# Substitutions in a nanobody designed against a Pseudoalteromonas DUF2799 domain-containing protein

Target, the DUF2799 domain-containing protein: MRYPIILLTLFLSACSSTETFITAEQCGTQNWKKLGYSSAMKGESIRIFDQVKKICNSQQAALAQPIFVDGYSDGLIEYCTFDNGFKIGESGLTSDSICPLELRKEFLAGYRQAKLIRDQTLAEMEREKRMRESMPNSANTPRSGNGN

Starting nanobody, numbered sequentially rather than by an antibody scheme: QVQLQESGGGLVQAGGSLRLSCAASGSDLDEYSTGWYRQAPGKEREFVAGIDVLDATIYADSVKGRFTISRDNAKNTVYLQMNSLKPEDTAVYYCAVRLLALSIYSLRREELYTYWGQGTQVTVSS

In silico complex, binder last:
Amino acid sequence: MRYPIILLTLFLSACSSTETFITAEQCGTQNWKKLGYSSAMKGESIRIFDQVKKICNSQQAALAQPIFVDGYSDGLIEYCTFDNGFKIGESGLTSDSICPLELRKEFLAGYRQAKLIRDQTLAEMEREKRMRESMPNSANTPRSGNGN
Amino acid sequence: QVQLQESGGGLVQAGGSLRLSCAASGSDLDEYSTGWYRQAPGKEREFVAGIDVLDATIYADSVKGRFTISRDNAKNTVYLQMNSLKPEDTAVYYCAVRLLALSIYSLRREELYTYWGQGTQVTVSS
């Protein structure tokens, strides 16, 4: 008698982390300034606050908005720097800039420099790989046993 | 460079209405925080109304209920609807913008605005 081994398939439900910006329960307890700041630092549009207007009642949203905007502006000052643009460009992430006109130049200068360096490095690695793959193995090249 | 052009000023009798426009060029209005200021002869320039990038508004106490600020992003223009005008509303009206977002608590702070219009005269006769 053969006992079949039934392997139980484990379906891991993929919990999408951080998909929910806020919940209705948070409308009265949220730190709006920190949320604004972190939203800017993640590169999110200020329009993400429209979700607050949708989830919270109008009075809660009205009280939250100026605090959120103040924090978001603080975050933009830090996000929209050459150094952060470079960091994002290094990571290979595509960035739709949220930086206002007066800060955009510095951010994009950093982003483009890092992206250029990264793109050049990847192209060199690919060229070297293709050259090695297209060359005969030098270890298989017959040696001339006679110096002459 | 952002350029601002005000229009809509003029002479009006007390109780009348005017609508001021502030048209912006050189940048998208949806990145602006916009304020209206006014200066009467011999007086300091004072805040009138402001609108943040998410359309929240704030008004000076002297104009609440009479003035309405609004924005039309498609026309890249901010408006100030002035109703029930009084002789003390006589002033040069200026629009000002800052491209960085400002909360409504900051819209009253004149020093935070980067670009200013040339002003438009409003004169309210008795």

All structures and effects below are computational predictions and may not reflect real binding.

Candidate 1. The CDR3 substitution p.Ser106Tyr is expected to improve binding greatly over the starting design. The binder's Ser106 makes no consistent contact with the target, whereas Tyr106 packs against Asp70 on a target helix. The longer aromatic side chain probably spans a gap that serine cannot, adding contact surface. This candidate becomes the parent, the best design so far and the basis for further substitution.

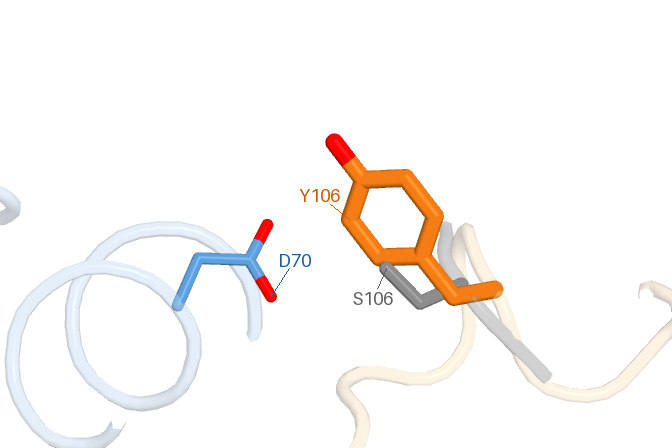
Close-up of p.Ser106Tyr beside target Asp70, with the old side chain in gray, the new one in orange and target residues in blue. Each close-up shows one of several predicted models, with close polar atoms joined by dashes; the discussion ignores those that don't recur across predictions.

Candidate 2. The model suggests that p.Leu99Ser, in CDR3, leaves affinity for the target about where it was. In the parent, Leu99 packs against Glu102 in a target loop. Ser99 instead hydrogen-bonds to that glutamate and packs against target Pro100, while the binder's neighboring Leu100 loses its own contact with the proline. The gains and losses appear to cancel, and the parent is retained.

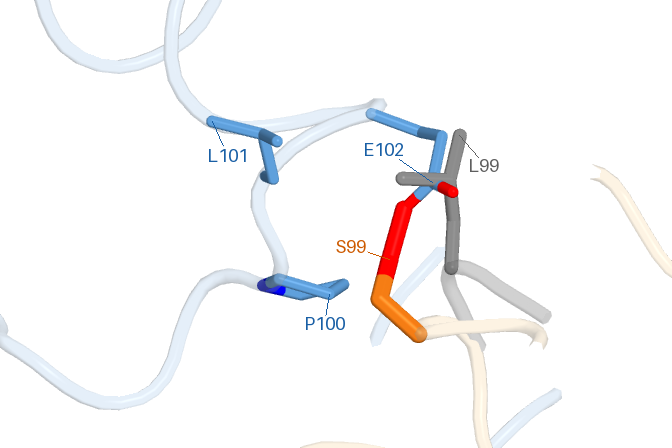
Close-up of p.Leu99Ser with target Pro100, Leu101 and Glu102.

Candidate 3. Predicted affinity following p.Leu100Ala, in CDR3, turns out much lower. The parent's Leu100 lies against target Leu76 and Ile77 on a helix and Pro100 in a loop, a hydrophobic patch well suited to a branched aliphatic side chain. With alanine, the model cannot place the binder with confidence. A methyl group is presumably too short to cover the patch, which points to the leucine as an anchor. The substitution is not kept.

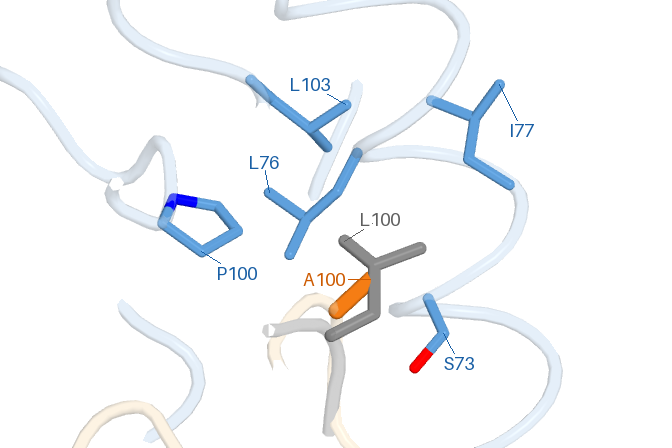
Close-up of p.Leu100Ala with target Ser73, Leu76, Ile77, Pro100 and Leu103.

Candidate 4. The CDR3 substitution p.Ser103His is expected to weaken binding sharply. The parent's Ser103 sits against target Pro66 and Val69 and hydrogen-bonds to Asp70, all on helical surface. The histidine variant has no reliable modelled pose. Although an imidazole can form hydrogen bonds, it may be too bulky to do so where serine fits. The parent stands.

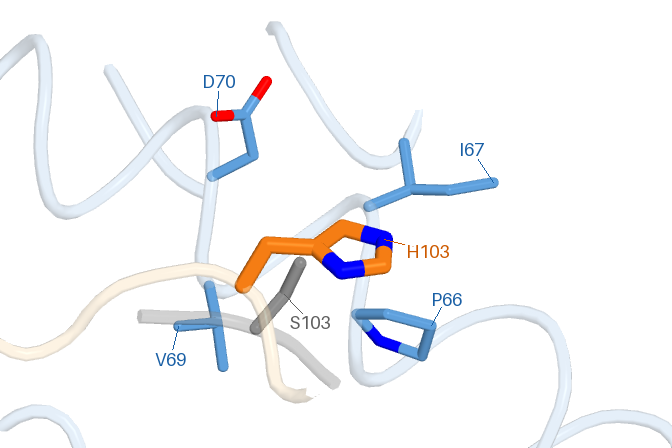
Close-up of p.Ser103His with target Pro66, Ile67, Val69 and Asp70.

Candidate 5. The model suggests that p.Ser27Leu, in CDR1, leaves affinity lower than before. The binder's Ser27 only grazes target Arg104, and Leu27 finds no lasting contact, so the added hydrophobic side chain has no partner on the target. Elsewhere, binder Leu100 loses its packing against target Pro100. That loss may contribute, although the contacts do not show how a change in CDR1 would cause it. Ser27 is retained.

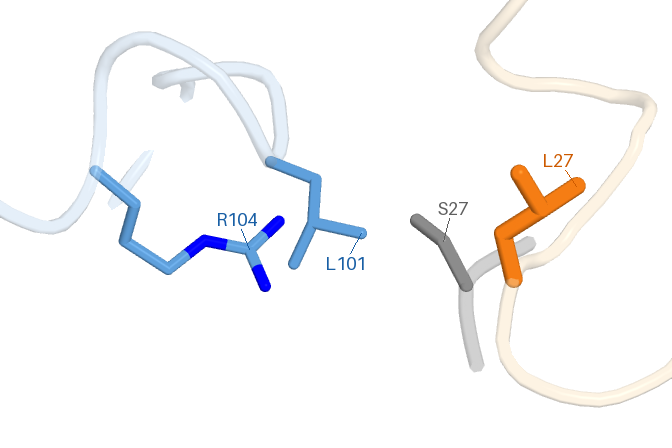
Close-up of p.Ser27Leu with target Leu101 and Arg104.

Candidate 6. Modelled affinity following p.Tyr105Lys, in CDR3, turns out far lower. The parent's Tyr105 packs against target Pro66, and aromatic rings generally make good partners for the ring of proline. With lysine, no dependable arrangement of the complex emerges. A flexible, charged chain probably cannot replace the flat face of tyrosine, even with the acidic target Asp70 in the vicinity. The parent is unchanged.

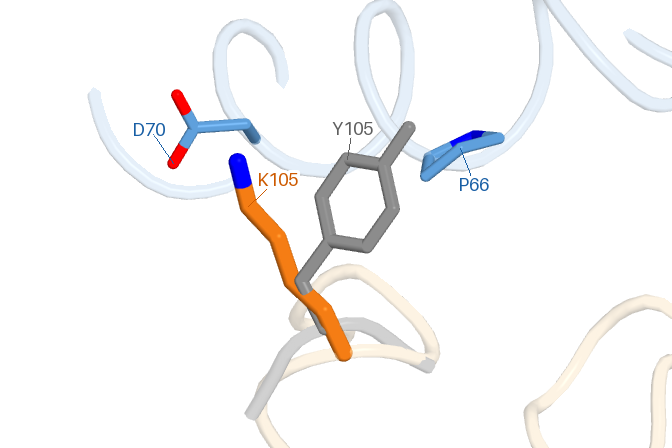
Close-up of p.Tyr105Lys with target Pro66 and Asp70.

Candidate 7. The CDR1 substitution p.Ser27Thr is expected to weaken binding. The binder's Ser27 brushes target Arg104, and Thr27 has an equally marginal contact with target Leu101. This exchange does not explain the decline. Since leucine also fares worse here, the position may favor a small residue for the sake of the loop's own shape. The substitution is not carried forward.

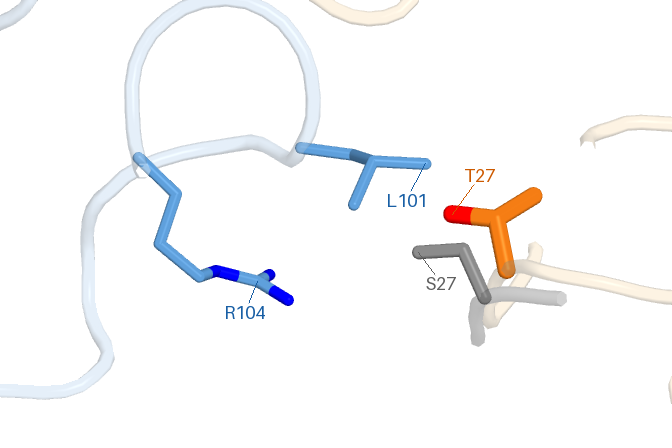
Close-up of p.Ser27Thr with target Leu101 and Arg104.

Candidate 8. The model suggests that p.Ala101Ile, in CDR3, lowers affinity for the target. The parent's Ala101 forms a backbone hydrogen bond to target Ser73. Ile101 keeps that bond and adds packing against target Ile46, Tyr72 and Leu76, a chemically reasonable match. However, the adjacent binder Leu100 loses contact with target Leu76 and Pro100. The larger side chain seems to gain its contacts by displacing a more valuable neighbor, and Ala101 stays.

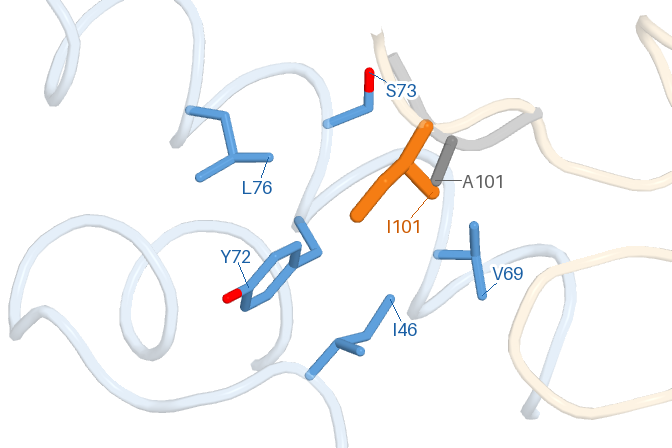
Close-up of p.Ala101Ile with target Ile46, Val69, Tyr72, Ser73 and Leu76.

Candidate 9. Computed affinity following p.Ser103Thr, in CDR3, turns out much lower. The parent's serine packs against target Pro66 and Val69 and hydrogen-bonds to Asp70, whereas the threonine variant cannot be positioned confidently. Threonine keeps the hydroxyl and adds only a methyl group, so a hydroxyl alone appears insufficient. The branch may crowd the helix or disturb the CDR3 backbone. The parent is retained.

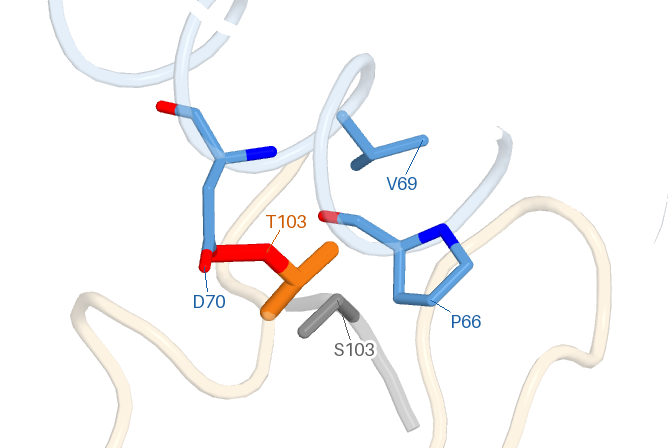
Close-up of p.Ser103Thr with target Pro66, Val69 and Asp70.

Candidate 10. The CDR3 substitution p.Ser103Lys is expected to weaken binding severely. Lysine could in principle replace the serine's hydrogen bond to target Asp70 with a salt bridge, but the model reaches no trustworthy pose. As with histidine and threonine, the likely obstacle is a lack of room beside target Pro66 and Val69, which a complementary charge would not remedy. Ser103 remains.

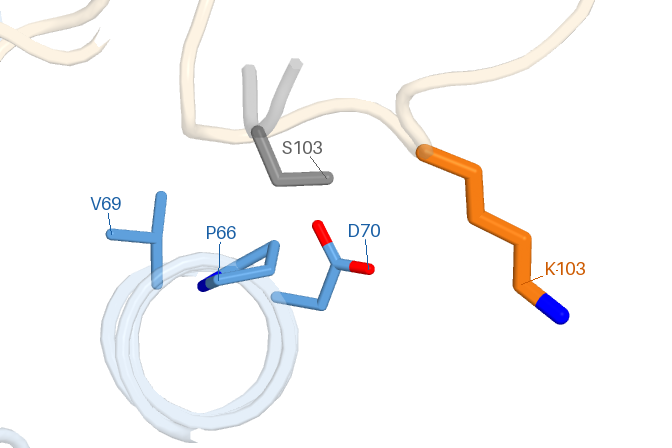
Close-up of p.Ser103Lys, with the variant overlaid on the parent's pose, showing target Pro66, Val69 and Asp70.

Candidate 11. The model suggests that p.Tyr115Trp, in CDR3, leaves affinity higher than before. The parent's Tyr115 hydrogen-bonds to target Glu102. Trp115 gives up that bond and packs against both Leu101 and Glu102 of the target loop. In addition, binder Leu99 and Leu100 gain backbone hydrogen bonds to Glu102, and binder Glu31 comes to rest against target Arg47. The broad indole may cover the loop better while freeing the glutamate to engage the CDR3 backbone. This candidate, which also carries Tyr106, becomes the parent.

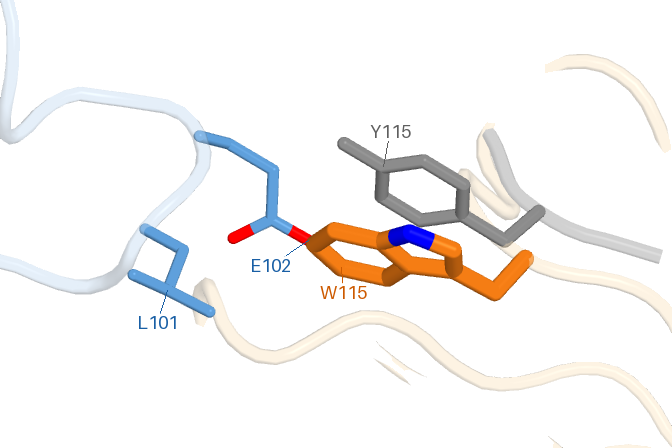
Close-up of p.Tyr115Trp with target Leu101 and Glu102.

Candidate 12. Predicted affinity following p.Leu102Arg, in CDR3, turns out far lower. The parent's Leu102 makes only glancing contact with target Val69. Arg102 forms salt bridges with target Asp70 and Asp74, hydrogen-bonds to the Asp70 backbone and packs against Ser73. Binder Leu54 also gains packing on target Val69, and binder Ser103 a backbone hydrogen bond to Asp70.

The costs lie elsewhere. The salt bridge between binder Asp28 and target Arg104 disappears, as do the packing of binder Glu31 on target Arg47 and the backbone bond from binder Leu99 to target Glu102. Binder Arg71 also ends up near the like-charged target Arg47. A good local charge match thus appears to shift the binder at the expense of the wider interface. The substitution is not kept.

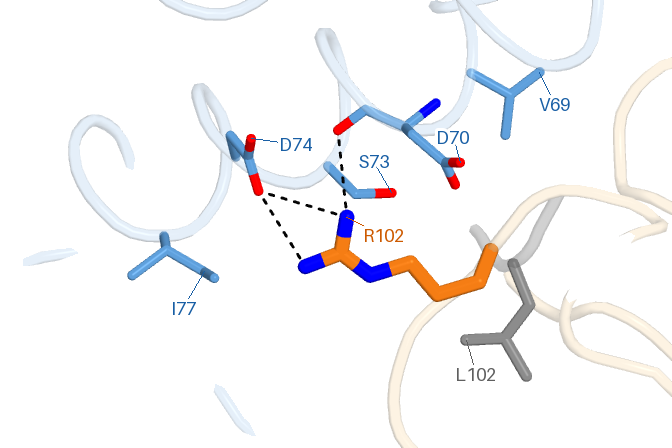
Close-up of p.Leu102Arg with target Val69, Asp70, Ser73, Asp74 and Ile77.

Candidate 13. The CDR2 substitution p.Leu54Arg is expected to weaken binding greatly. The parent's Leu54 nestles among target Ile46, Arg47, Phe49 and Gln65, with backbone hydrogen bonds to Lys53 and Gln65. With arginine, the binder's placement becomes uncertain. The site combines hydrophobic groups with nearby positive charges, so a long cationic side chain is probably unsuitable on both grounds. The parent stands.

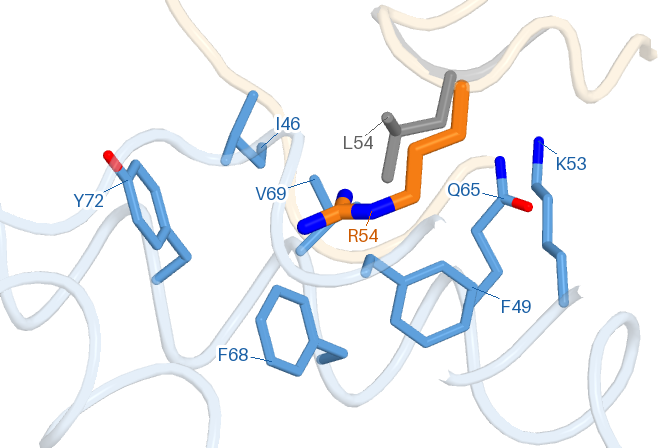
Close-up of p.Leu54Arg, with the variant overlaid on the parent's pose, showing target Ile46, Phe49, Lys53, Gln65, Phe68, Val69 and Tyr72.

Candidate 14. The model suggests that p.Ser103Val, in CDR3, leaves affinity much lower than before. Valine might seem compatible with target Pro66 and Val69, against which the serine packs, but no convincing pose results. It is branched like threonine and also lacks a hydroxyl to offer target Asp70. The outcome is consistent with a tight size limit, and Ser103 is retained.

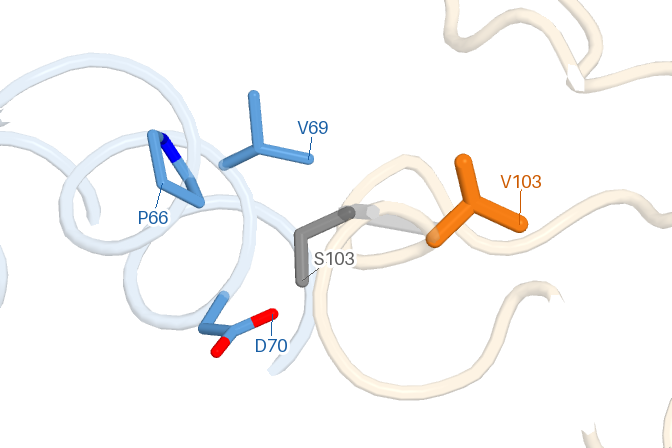
Close-up of p.Ser103Val, with the variant overlaid on the parent's pose, showing target Pro66, Val69 and Asp70.

Candidate 15. Modelled affinity following p.Leu99Ser, now made on the Trp115 parent, turns out higher. Here the binder's Leu99 packs against target Leu101 and forms a backbone hydrogen bond to Glu102. Ser99 preserves both interactions, adds packing against target Pro100 and hydrogen-bonds to the backbone of Leu101. A small polar residue probably lets CDR3 lie closer to this loop.

The same substitution is roughly neutral in candidate 2, where it costs binder Leu100 its contact with target Pro100. That contact survives here. The two parents differ only at position 115, so the benefit appears to depend on the tryptophan. This candidate becomes the parent.

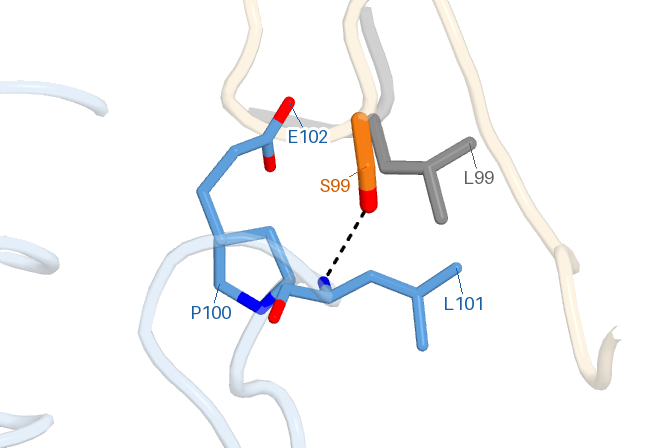
Close-up of p.Leu99Ser with target Pro100, Leu101 and Glu102.

Candidate 16. The CDR3 substitution p.Ser103Leu is expected to weaken binding sharply. The parent's serine still packs against target Pro66 and Val69 and hydrogen-bonds to Asp70, while the leucine variant yields no reliable pose. Histidine, threonine, lysine, valine and leucine differ widely in chemistry but are all larger than serine, making crowding the simplest shared explanation. The parent is retained.

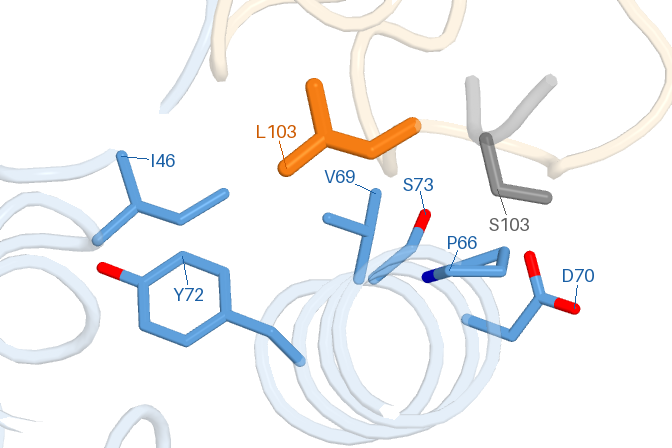
Close-up of p.Ser103Leu, with the variant overlaid on the parent's pose, showing target Ile46, Pro66, Val69, Asp70, Tyr72 and Ser73.

The best design overall is candidate 15, p.Leu99Ser/Ser106Tyr/Tyr115Trp. It is predicted to bind far better than the starting nanobody, and its interface is modelled with confidence.

Final sequence: QVQLQESGGGLVQAGGSLRLSCAASGSDLDEYSTGWYRQAPGKEREFVAGIDVLDATIYADSVKGRFTISRDNAKNTVYLQMNSLKPEDTAVYYCAVRSLALSIYYLRREELYTWWGQGTQVTVSS

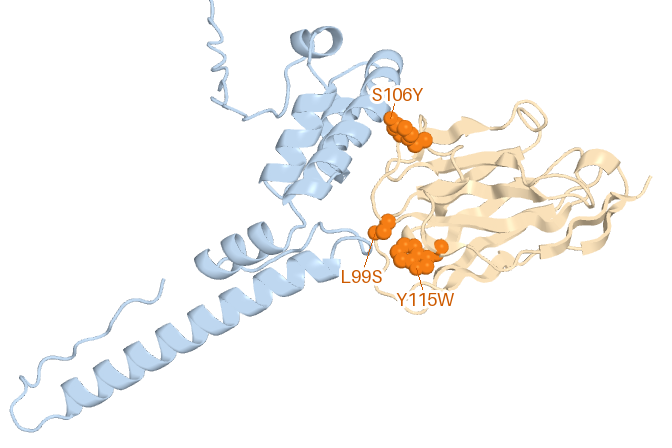
The whole final complex, with the target in pale blue, the binder in pale orange and the side chains that differ from the start as orange spheres.

For this target, the predictions favor a binder that grips the helical surface and the Pro100–Leu103 loop together. Leucines appear to anchor it, with binder Leu100 on the hydrophobic patch around target Leu76, Ile77 and Pro100, and binder Leu54 beside target Ile46 and Phe49. Aromatic residues are favored at binder positions 105, 106 and 115, where tyrosines meet target Pro66 and Asp70 and tryptophan covers target Leu101 and Glu102. Small residues are favored where the binder runs close to the target: Ser103 by target Asp70, Ala101 by target Ser73 and, with Trp115 present, Ser99 along the loop.

The predictions disfavor enlarging binder Ser103, Ala101 or the peripheral Ser27, shortening Leu100, and placing the positive residues tested at positions 54, 102 and 105. New hydrophobic contacts or salt bridges are not expected to help when they come at the cost of interactions already holding the interface together.